# Side-chain changes in a minibinder against cysteine dioxygenase

The target is cysteine dioxygenase from Bacillus subtilis.

Target sequence: MELYECIQDIFGGLKNPSVKDLATSLKQIPNAAKLSQPYIKEPDQYAYGRNAIYRNNELEIIVINIPPNKETTVHDHGQSIGCAMVLEGKLLNSIYRSTGEHAELSNSYFVHEGECLISTKGLIHKMSNPTSERMVSLHVYSPPLEDMTVFEEQKEVLENS

Starting binder sequence: NILERMAERFMRMLLMILRKAGLEEKFRPELQELYRDVEEAAKTSRNVAEFTRKKREIYKKFIRLIRRYLV

Predicted structure:
Amino acid sequence: MELYECIQDIFGGLKNPSVKDLATSLKQIPNAAKLSQPYIKEPDQYAYGRNAIYRNNELEIIVINIPPNKETTVHDHGQSIGCAMVLEGKLLNSIYRSTGEHAELSNSYFVHEGECLISTKGLIHKMSNPTSERMVSLHVYSPPLEDMTVFEEQKEVLENS
Amino acid sequence: NILERMAERFMRMLLMILRKAGLEEKFRPELQELYRDVEEAAKTSRNVAEFTRKKREIYKKFIRLIRRYLV
């Protein structure tokens, strides 16, 4: 069975899904890590590999590959909600609070293989891989990503860079 | 001049976003065009509110440029 057939069967009929619907749907994909292997892109010159593999009016699905010691920007997802399931490795998810154009770190936690992270509307976060192995995840966003805000990370008093 | 300081901060923010995403080399020409747009906005705006509106439009253009590389 191909990944696209699973995705079409599980996600193709969703209408206005909640974050819980998205997480439940991701967990229904049989052998998701194995089926996703052909779709994992290398990052080349970018911070991480990104492959948008499915899109309809309600949602889009993206395969992400974050190499060791790489991370995303600090951002929200505009009007979209989302859910990401870790397929390989583990992911450090860091939640931020906006201070305008900057954002301050509130909390961080690991997401392990088979677990999901949830992005509610307006949530500001960064995804990072502080481990020595790659992290691969399967992301769904509803509606498809369009307008996002990217924030500068607020450092406290002392700058370590 | 306040609009010039706001423009400089905004241009720095655009650059830092590109650097973090690994996109600086790929989009250097487009960044230079955006820099010209920001500088023009600072020179032609009569006040902060007008500059802020122009800044929002420039930022939307920037996000559309790079959004396929974000997650």

Every structure and binding outcome described here is predicted, and none is measured.

## 1. Positions 9, 16 and 20

The starting binder is the first template, the design against which changes are judged. The changes are Arg9 to Ser, Met16 to His and Lys20 to Asp, all in helix 1. On the target, Arg9 forms a salt bridge with Glu101, Met16 grazes Glu152, and Lys20 pairs with Glu71 and Glu153.

The design comes out behind in the prediction and has no reliable placement. Removing positive charges and adding a negative one beside these glutamates is a plausible cause.

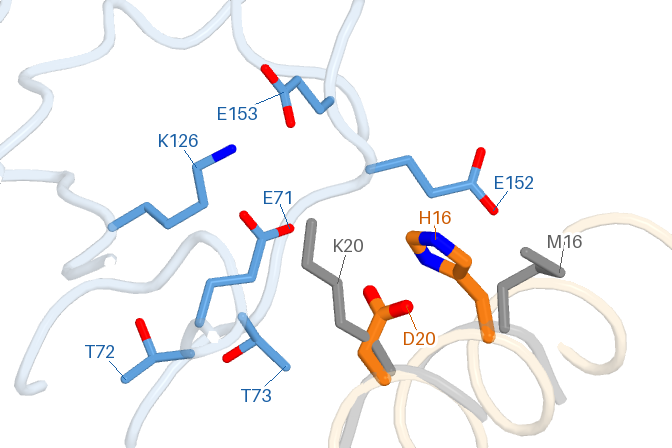
Lys20 to Asp and Met16 to His near target Glu71, Glu152 and Glu153, with old side chains gray, new ones orange and target residues blue. Each close-up shows one of several predicted models, with close polar atoms joined by dashes; the description keeps to bonds found in a majority of the models.

## 2. Positions 26, 59 and 68

This design combines Lys26 to Val, Tyr59 to His and Arg68 to Glu. Lys26 in helix 2 rests on target Tyr46, and Tyr59 in helix 3 hydrogen-bonds to the backbone of target Val150. In the binder's tail, the Arg68 backbone bonds to target Arg50.

Together the changes are predicted to weaken binding. The model cannot place the binder with confidence, so contacts offer no explanation.

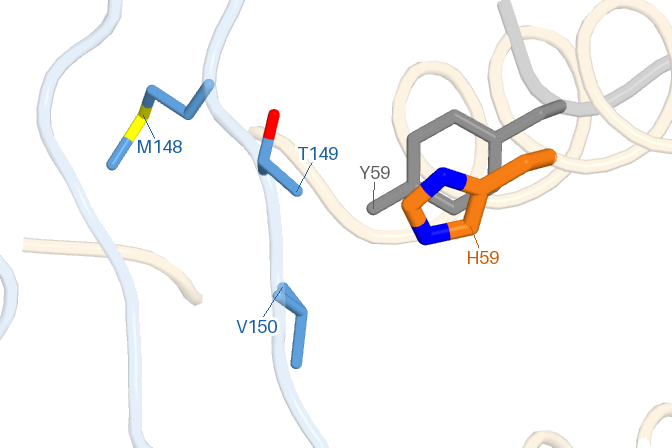
Tyr59 to His beside target Met148, Thr149 and Val150.

## 3. Positions 13, 59 and 68

Met13 to Phe joins Tyr59 to His and Arg68 to Gly. Met13 in helix 1 lies against target Glu152, while Tyr59 and Arg68 bond to target Val150 and Arg50 respectively.

The design comes out ahead in the prediction and becomes the template. Phe13 spreads across target Val150, Phe151 and Glu152, His59 only brushes target Thr149 and Val150, and Gly68 keeps the backbone bond. The broader nonpolar contact of Phe13 may account for the gain, though it is not tested alone.

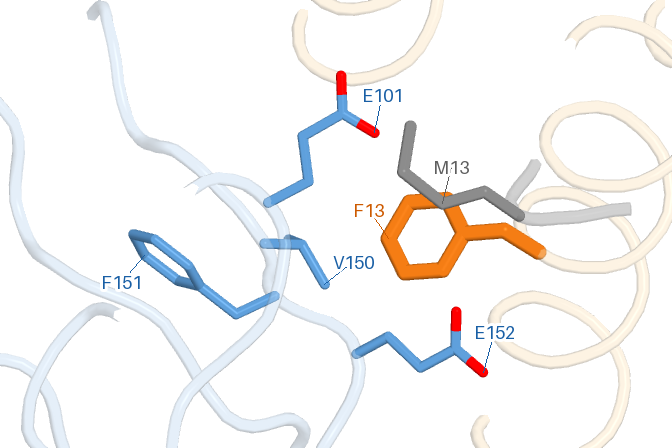
Met13 to Phe beside target Val150, Phe151 and Glu152.

## 4. Positions 12 and 21

Helix 1 receives Arg12 to Glu and Ala21 to Gln. Arg12 has no lasting target contact, and Ala21 shares a backbone hydrogen bond with target Ala47.

The pair is predicted to strengthen binding greatly, and both changes enter the template. Gln21 keeps the backbone bond, hydrogen-bonds to target Tyr48 and lies against target Thr73. A longer side chain probably fills space that alanine leaves empty, although Glu12, still without a partner, could contribute indirectly.

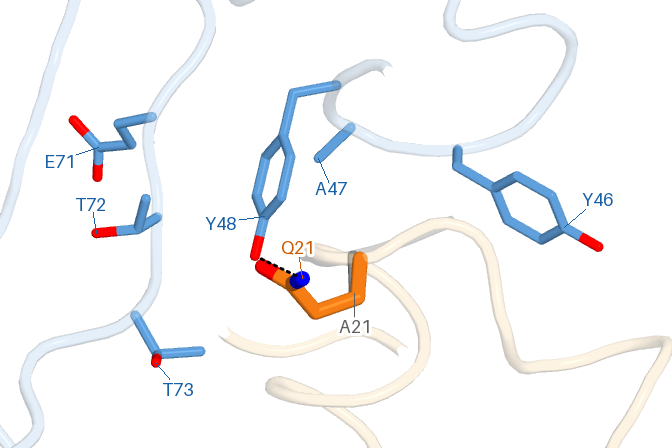
Ala21 to Gln among target Ala47, Tyr48 and Thr73.

## 5. Positions 20, 59 and 71

The changes are Lys20 to Leu, His59 to Leu and Val71 to Lys. Lys20 pairs with target Glu71, and His59 now bonds to the backbone of target Val150. Val71, the binder's last residue, nestles among target Tyr48, Ile64, His139 and Tyr141.

In the prediction this design falls behind. The binder sits differently, with Leu20 against target residues Ala52 through Arg55, Leu59 on target Tyr4 and Glu5, and Lys71 on target Lys41. Lost polar contacts and a charge unsuited to the valine's pocket may both disfavor the original arrangement.

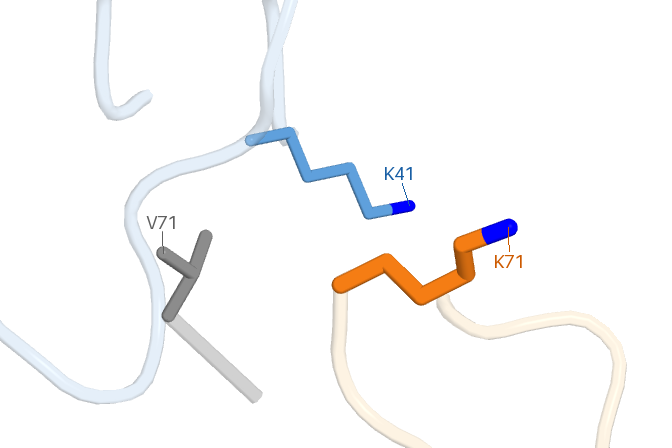
Val71 to Lys with target Lys41, the template overlaid on the new pose.

## 6. Positions 21 and 68

Gln21 to Met accompanies Gly68 to Gln. Gln21 touches target Ala47, Tyr48 and Thr73, and the Gly68 backbone bonds to target Arg50.

Predicted binding is about the same, so the template stays. Both backbone bonds survive, and Met21 still meets Thr73 without bonding to Tyr48. This suggests that occupying the space matters more than the glutamine's hydrogen bond.

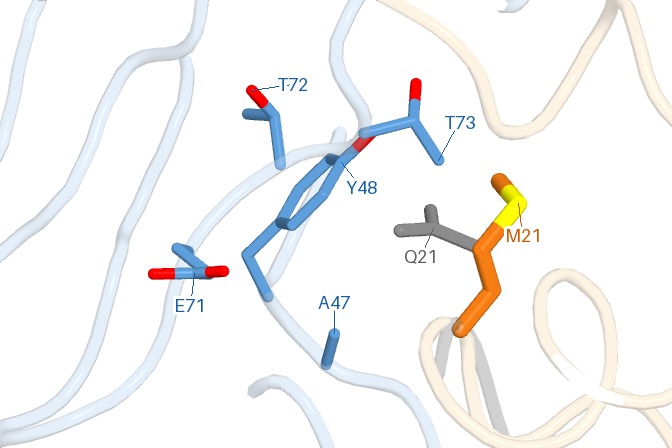
Gln21 to Met near target Ala47, Tyr48 and Thr73.

## 7. Positions 13, 22 and 69

This design carries Phe13 to Tyr, Gly22 to Tyr and Tyr69 to Leu. Phe13 covers target Val150 through Glu152, and Gly22, in the loop after helix 1, skims target Gln45 through Ala47. Tyr69 in the tail leans on target Tyr46 and bonds through its backbone to target Tyr48.

The combination is predicted to weaken binding sharply, and no dependable pose emerges. A hydroxyl on a nonpolar patch, a less flexible turn or a lost aromatic contact could each be responsible.

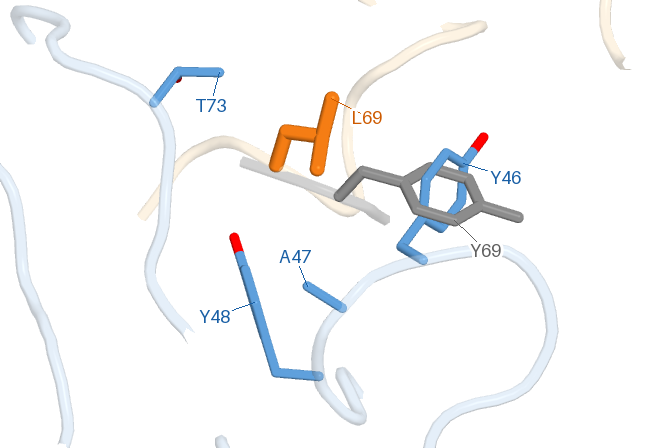
Tyr69 to Leu near target Tyr46 and Tyr48, the template overlaid on the new pose.

## 8. Position 55

The sole change is Lys55 to His in helix 3, where lysine lies against target Glu101 and forms a salt bridge with it.

Histidine comes out behind in the prediction. It still touches Glu101, but a hydrogen bond replaces the salt bridge, and binder Arg9 loses its pairing with target Glu152. A mostly neutral ring probably complements this acidic surface less well than lysine.

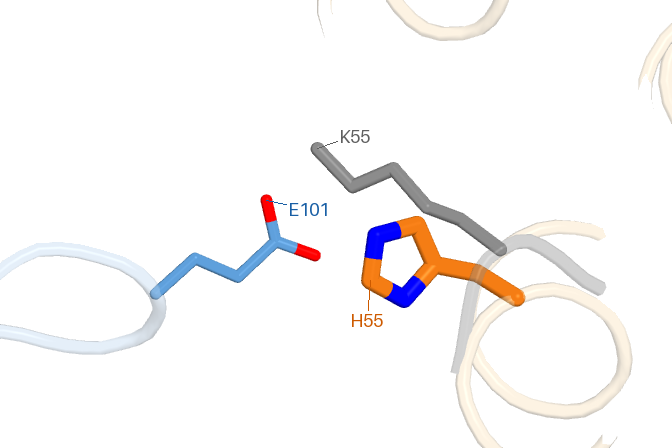
Lys55 to His beside target Glu101.

## 9. Position 21

Gln21 to Leu replaces the amide that hydrogen-bonds to target Tyr48 and rests on target Thr73.

The change is predicted to strengthen binding slightly and is carried into the template. Leu21 keeps the backbone bond to target Ala47 and fits against both Tyr48 and Thr73, while binder Leu70 gains contact with target Val150. Nonpolar contact with the tyrosine appears to serve at least as well as a hydrogen bond.

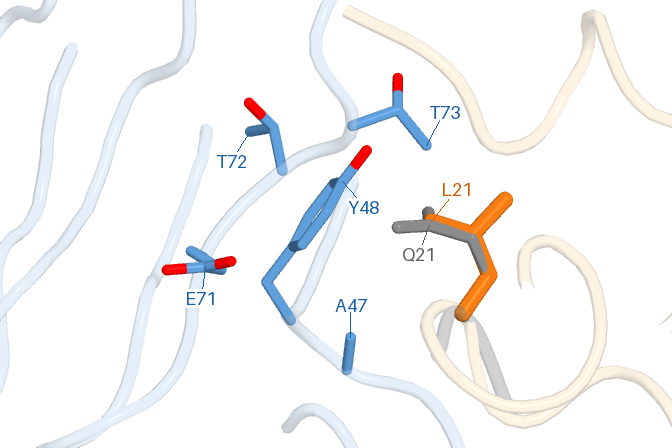
Gln21 to Leu among target Ala47, Tyr48 and Thr73.

## 10. Position 70

Leu70 to Trp enlarges a tail residue whose side chain lies on target Met148 and Val150 and whose backbone bonds to target Arg50.

The prediction puts the two designs about level, and leucine stays. Trp70 keeps the backbone bond and extends along target Leu145 through Met148, but binder His59 and Arg67 lose their bonds to that same target loop. Gains and losses may cancel.

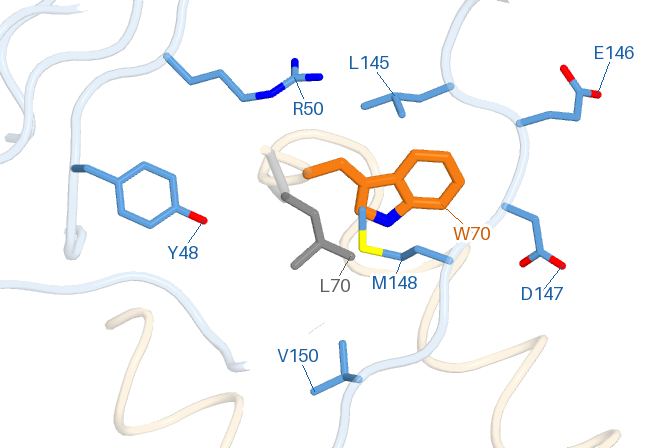
Leu70 to Trp with target Arg50 and Leu145 through Met148.

## 11. Position 70 again

Leu70 to Glu puts a carboxylate where the template touches target Met148 and Val150.

This design comes out far behind in the prediction. Glu70 hydrogen-bonds to target Tyr48 and Thr73 and touches target His75, but leaves Val150. Binder His59 and Ile63 also lose contacts with Val150, and binder Leu21 parts from Tyr48. The new bonds probably cannot repay the cost of partly burying a charge and disturbing nonpolar packing.

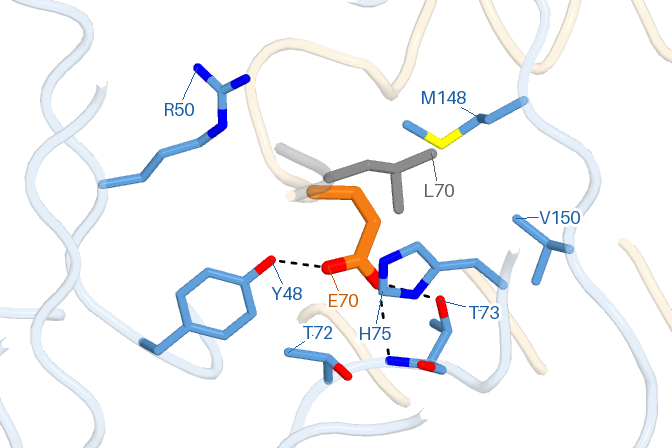
Leu70 to Glu among target Tyr48, Thr73, His75 and Met148.

## 12. Positions 22 and 55

Gly22 to Trp is paired with Lys55 to Arg. Gly22 has only glancing contact with target Gln45 through Ala47, and Lys55 pairs with target Glu101.

The changes are predicted to weaken binding. Yet Trp22 covers that loop and target Lys70, and Arg55 keeps the salt bridge. Binder Val71 does lose its backbone bond to target Tyr141. The turn may prefer glycine, or arginine may fit less well, but the contacts do not settle it.

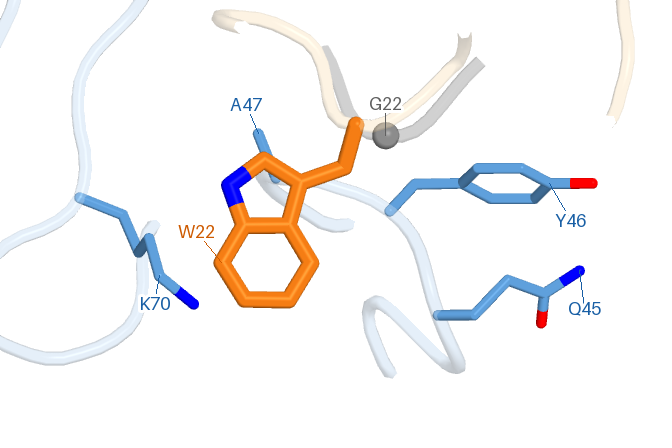
Gly22 to Trp near target Gln45, Tyr46, Ala47 and Lys70.

## 13. Positions 20, 55 and 68

The changes are Lys20 to Arg, Lys55 to Tyr and Gly68 to Arg. Lys20 pairs with target Glu71 near the like charge of target Lys126. Lys55 pairs with target Glu101, and Gly68 bonds to target Arg50.

The prediction places this design behind the template. Arg20 bridges to target Glu71 and Glu153 and Arg68 keeps the backbone bond, while Tyr55 trades the salt bridge for a hydrogen bond. Losing that charge is a likely contributor, as with His55, and binder Arg67 also comes near the like-charged target Arg55.

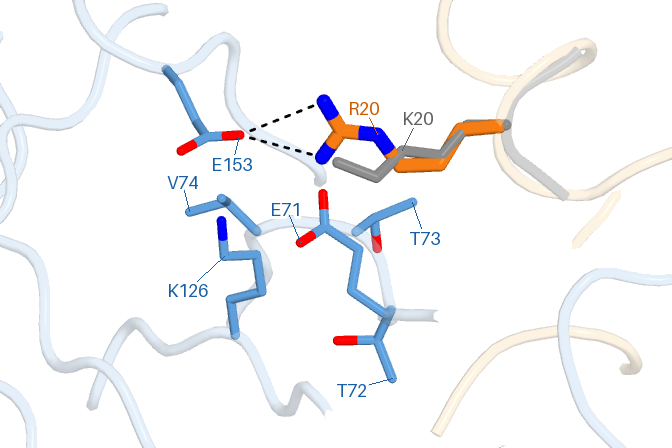
Lys20 to Arg among target Glu71, Thr73, Lys126 and Glu153.

## 14. Position 23

Leu23 to Ile moves the branch point of a helix 2 side chain that rests on target Tyr46.

Predicted binding hardly moves, and the template is kept. Ile23 makes the same contact, so the ring seems to accept either shape. New salt bridges from binder Arg64 and Arg67 to target Asp147 and Glu146 bring no evident benefit.

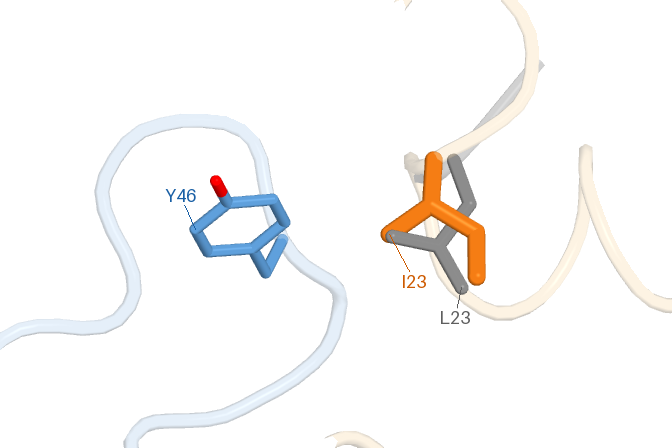
Leu23 to Ile beside target Tyr46.

## 15. Positions 26 and 52

Lys26 to Met comes with Thr52 to Ser. Lys26 just reaches target Tyr46, while Thr52 in helix 3 has no persistent target contact.

The pair comes out behind in the prediction. Met26 settles on Tyr46 and Ser52 remains unengaged, so their contacts do not explain the decline. Binder His59 loses its bond to target Val150, which may signal an indirect effect.

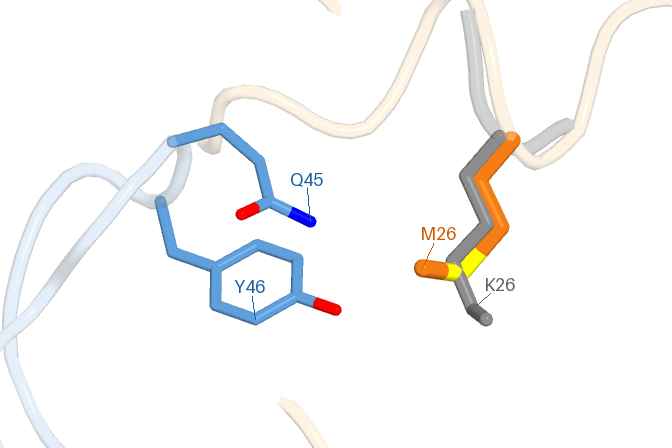
Lys26 to Met near target Gln45 and Tyr46.

## 16. Positions 58 and 68

This design makes Ile58 to Leu and Gly68 to Gln. Ile58 in helix 3 has no regular partner on the target, and the Gly68 backbone bonds to target Arg50.

The prediction is essentially unchanged, and neither change is kept. Leu58 gains no partner, and Gln68 preserves the bond, presumably because a backbone contact asks little of the side chain.

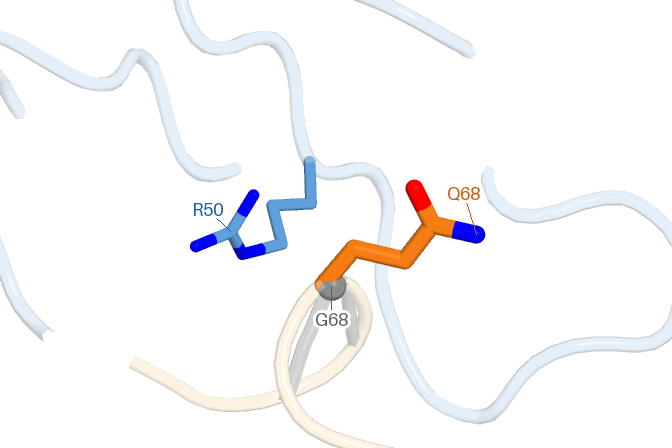
Gly68 to Gln beside target Arg50.

## 17. Positions 63 and 71

Ile63 to Trp and Val71 to Phe both add aromatic bulk. Ile63 in helix 3 lies on target Met148 and Val150, and Val71 occupies the pocket of target Tyr48, Ile64, His139 and Tyr141.

The design is predicted to weaken binding greatly. Trp63 shifts toward target Glu146 through Met148. Phe71 reaches target Thr72 and Met127 but no longer packs against Tyr141. Binder positions 13, 63 and 70 all lose their packing with Val150, suggesting that one or both rings distort a close fit.

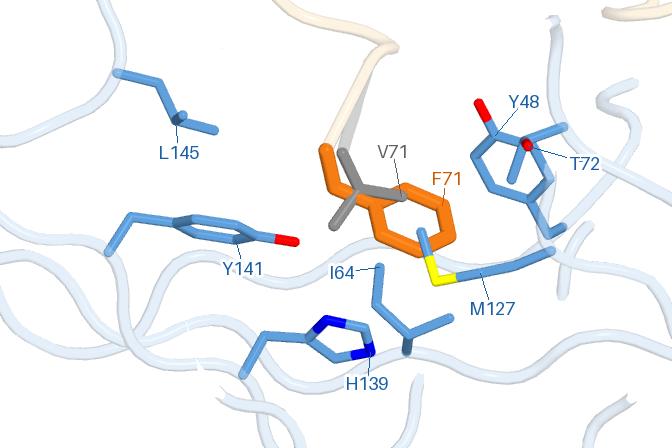
Val71 to Phe among target Tyr48, Ile64, Met127, His139 and Tyr141.

## 18. Positions 17 and 55

Ile17 to Gln is combined with Lys55 to Asn. Ile17 in helix 1 spans target Thr73 and Val150, and Lys55 pairs with target Glu101.

This combination comes out behind in the prediction. Gln17 retains only Val150, and Asn55 makes no lasting contact. Reduced nonpolar packing and the missing salt bridge are both plausible causes.

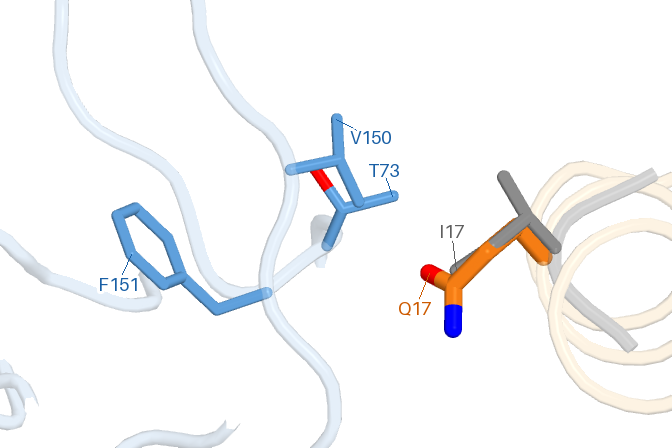
Ile17 to Gln near target Thr73, Val150 and Phe151.

## 19. Positions 23, 28 and 68

The changes are Leu23 to Ala, Arg28 to Lys and Gly68 to Asp. Leu23 touches target Tyr46, Arg28 in helix 2 has no stable target contact, and Gly68 bonds to target Arg50.

The design roughly ties with the template in the prediction and is not adopted. Ala23 still meets Tyr46, Lys28 stays unengaged and Asp68 keeps the backbone bond. These positions appear tolerant, even though some contacts lapse elsewhere.

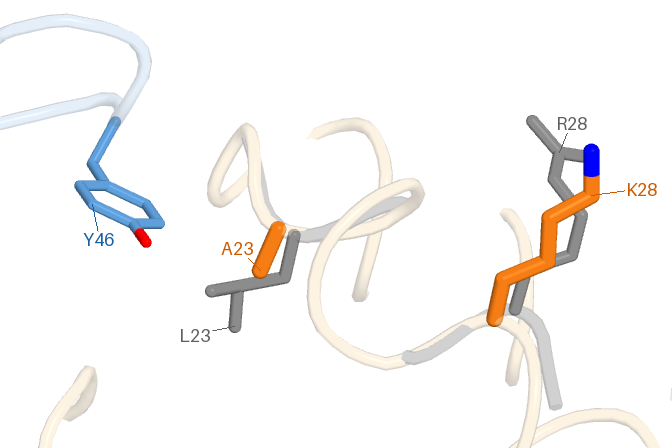
Leu23 to Ala and Arg28 to Lys, with target Tyr46.

## What the target favors

The best design overall is design 9, which comes out far ahead of the starting binder in the prediction. It carries Arg12 to Glu, Met13 to Phe, Ala21 to Leu, Tyr59 to His and Arg68 to Gly.

Final sequence: NILERMAERFMEFLLMILRKLGLEEKFRPELQELYRDVEEAAKTSRNVAEFTRKKREIHKKFIRLIRGYLV

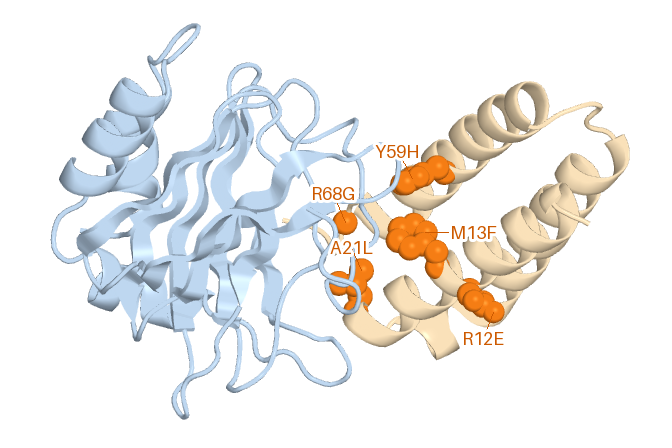
The final complex, with the target pale blue, the binder pale orange and side chains that differ from the start as orange spheres.

The predictions favor nonpolar side chains gathered around target Val150, supplied by binder Phe13, Ile17, Ile63 and Leu70. At binder position 21 they favor a side chain long enough to reach target Thr73, with leucine narrowly preferred. The tail attaches through backbone bonds to target Tyr48, Arg50, His77 and Tyr141, laying binder Tyr69 on target Tyr46 and seating the small, nonpolar Val71 in its pocket.

Around these contacts, the favored designs meet acidic residues with positive charge: binder Arg9, Lys20 and Lys55 pair with target Glu152, Glu71 and Glu101 respectively. Only Lys55 is tested alone, and every design replacing it falls behind. Binder positions 23 and 68 allow more freedom.

The predictions argue most directly against a carboxylate at binder position 70 and against losing the charge at 55. With less certainty, since the changes come in groups, they disfavor large rings at 63 and 71, a charged side chain at 71, a polar one at 17, and bulky replacements for Gly22. Added contacts do not by themselves improve predicted binding, especially when the packing around target Val150 is lost in exchange.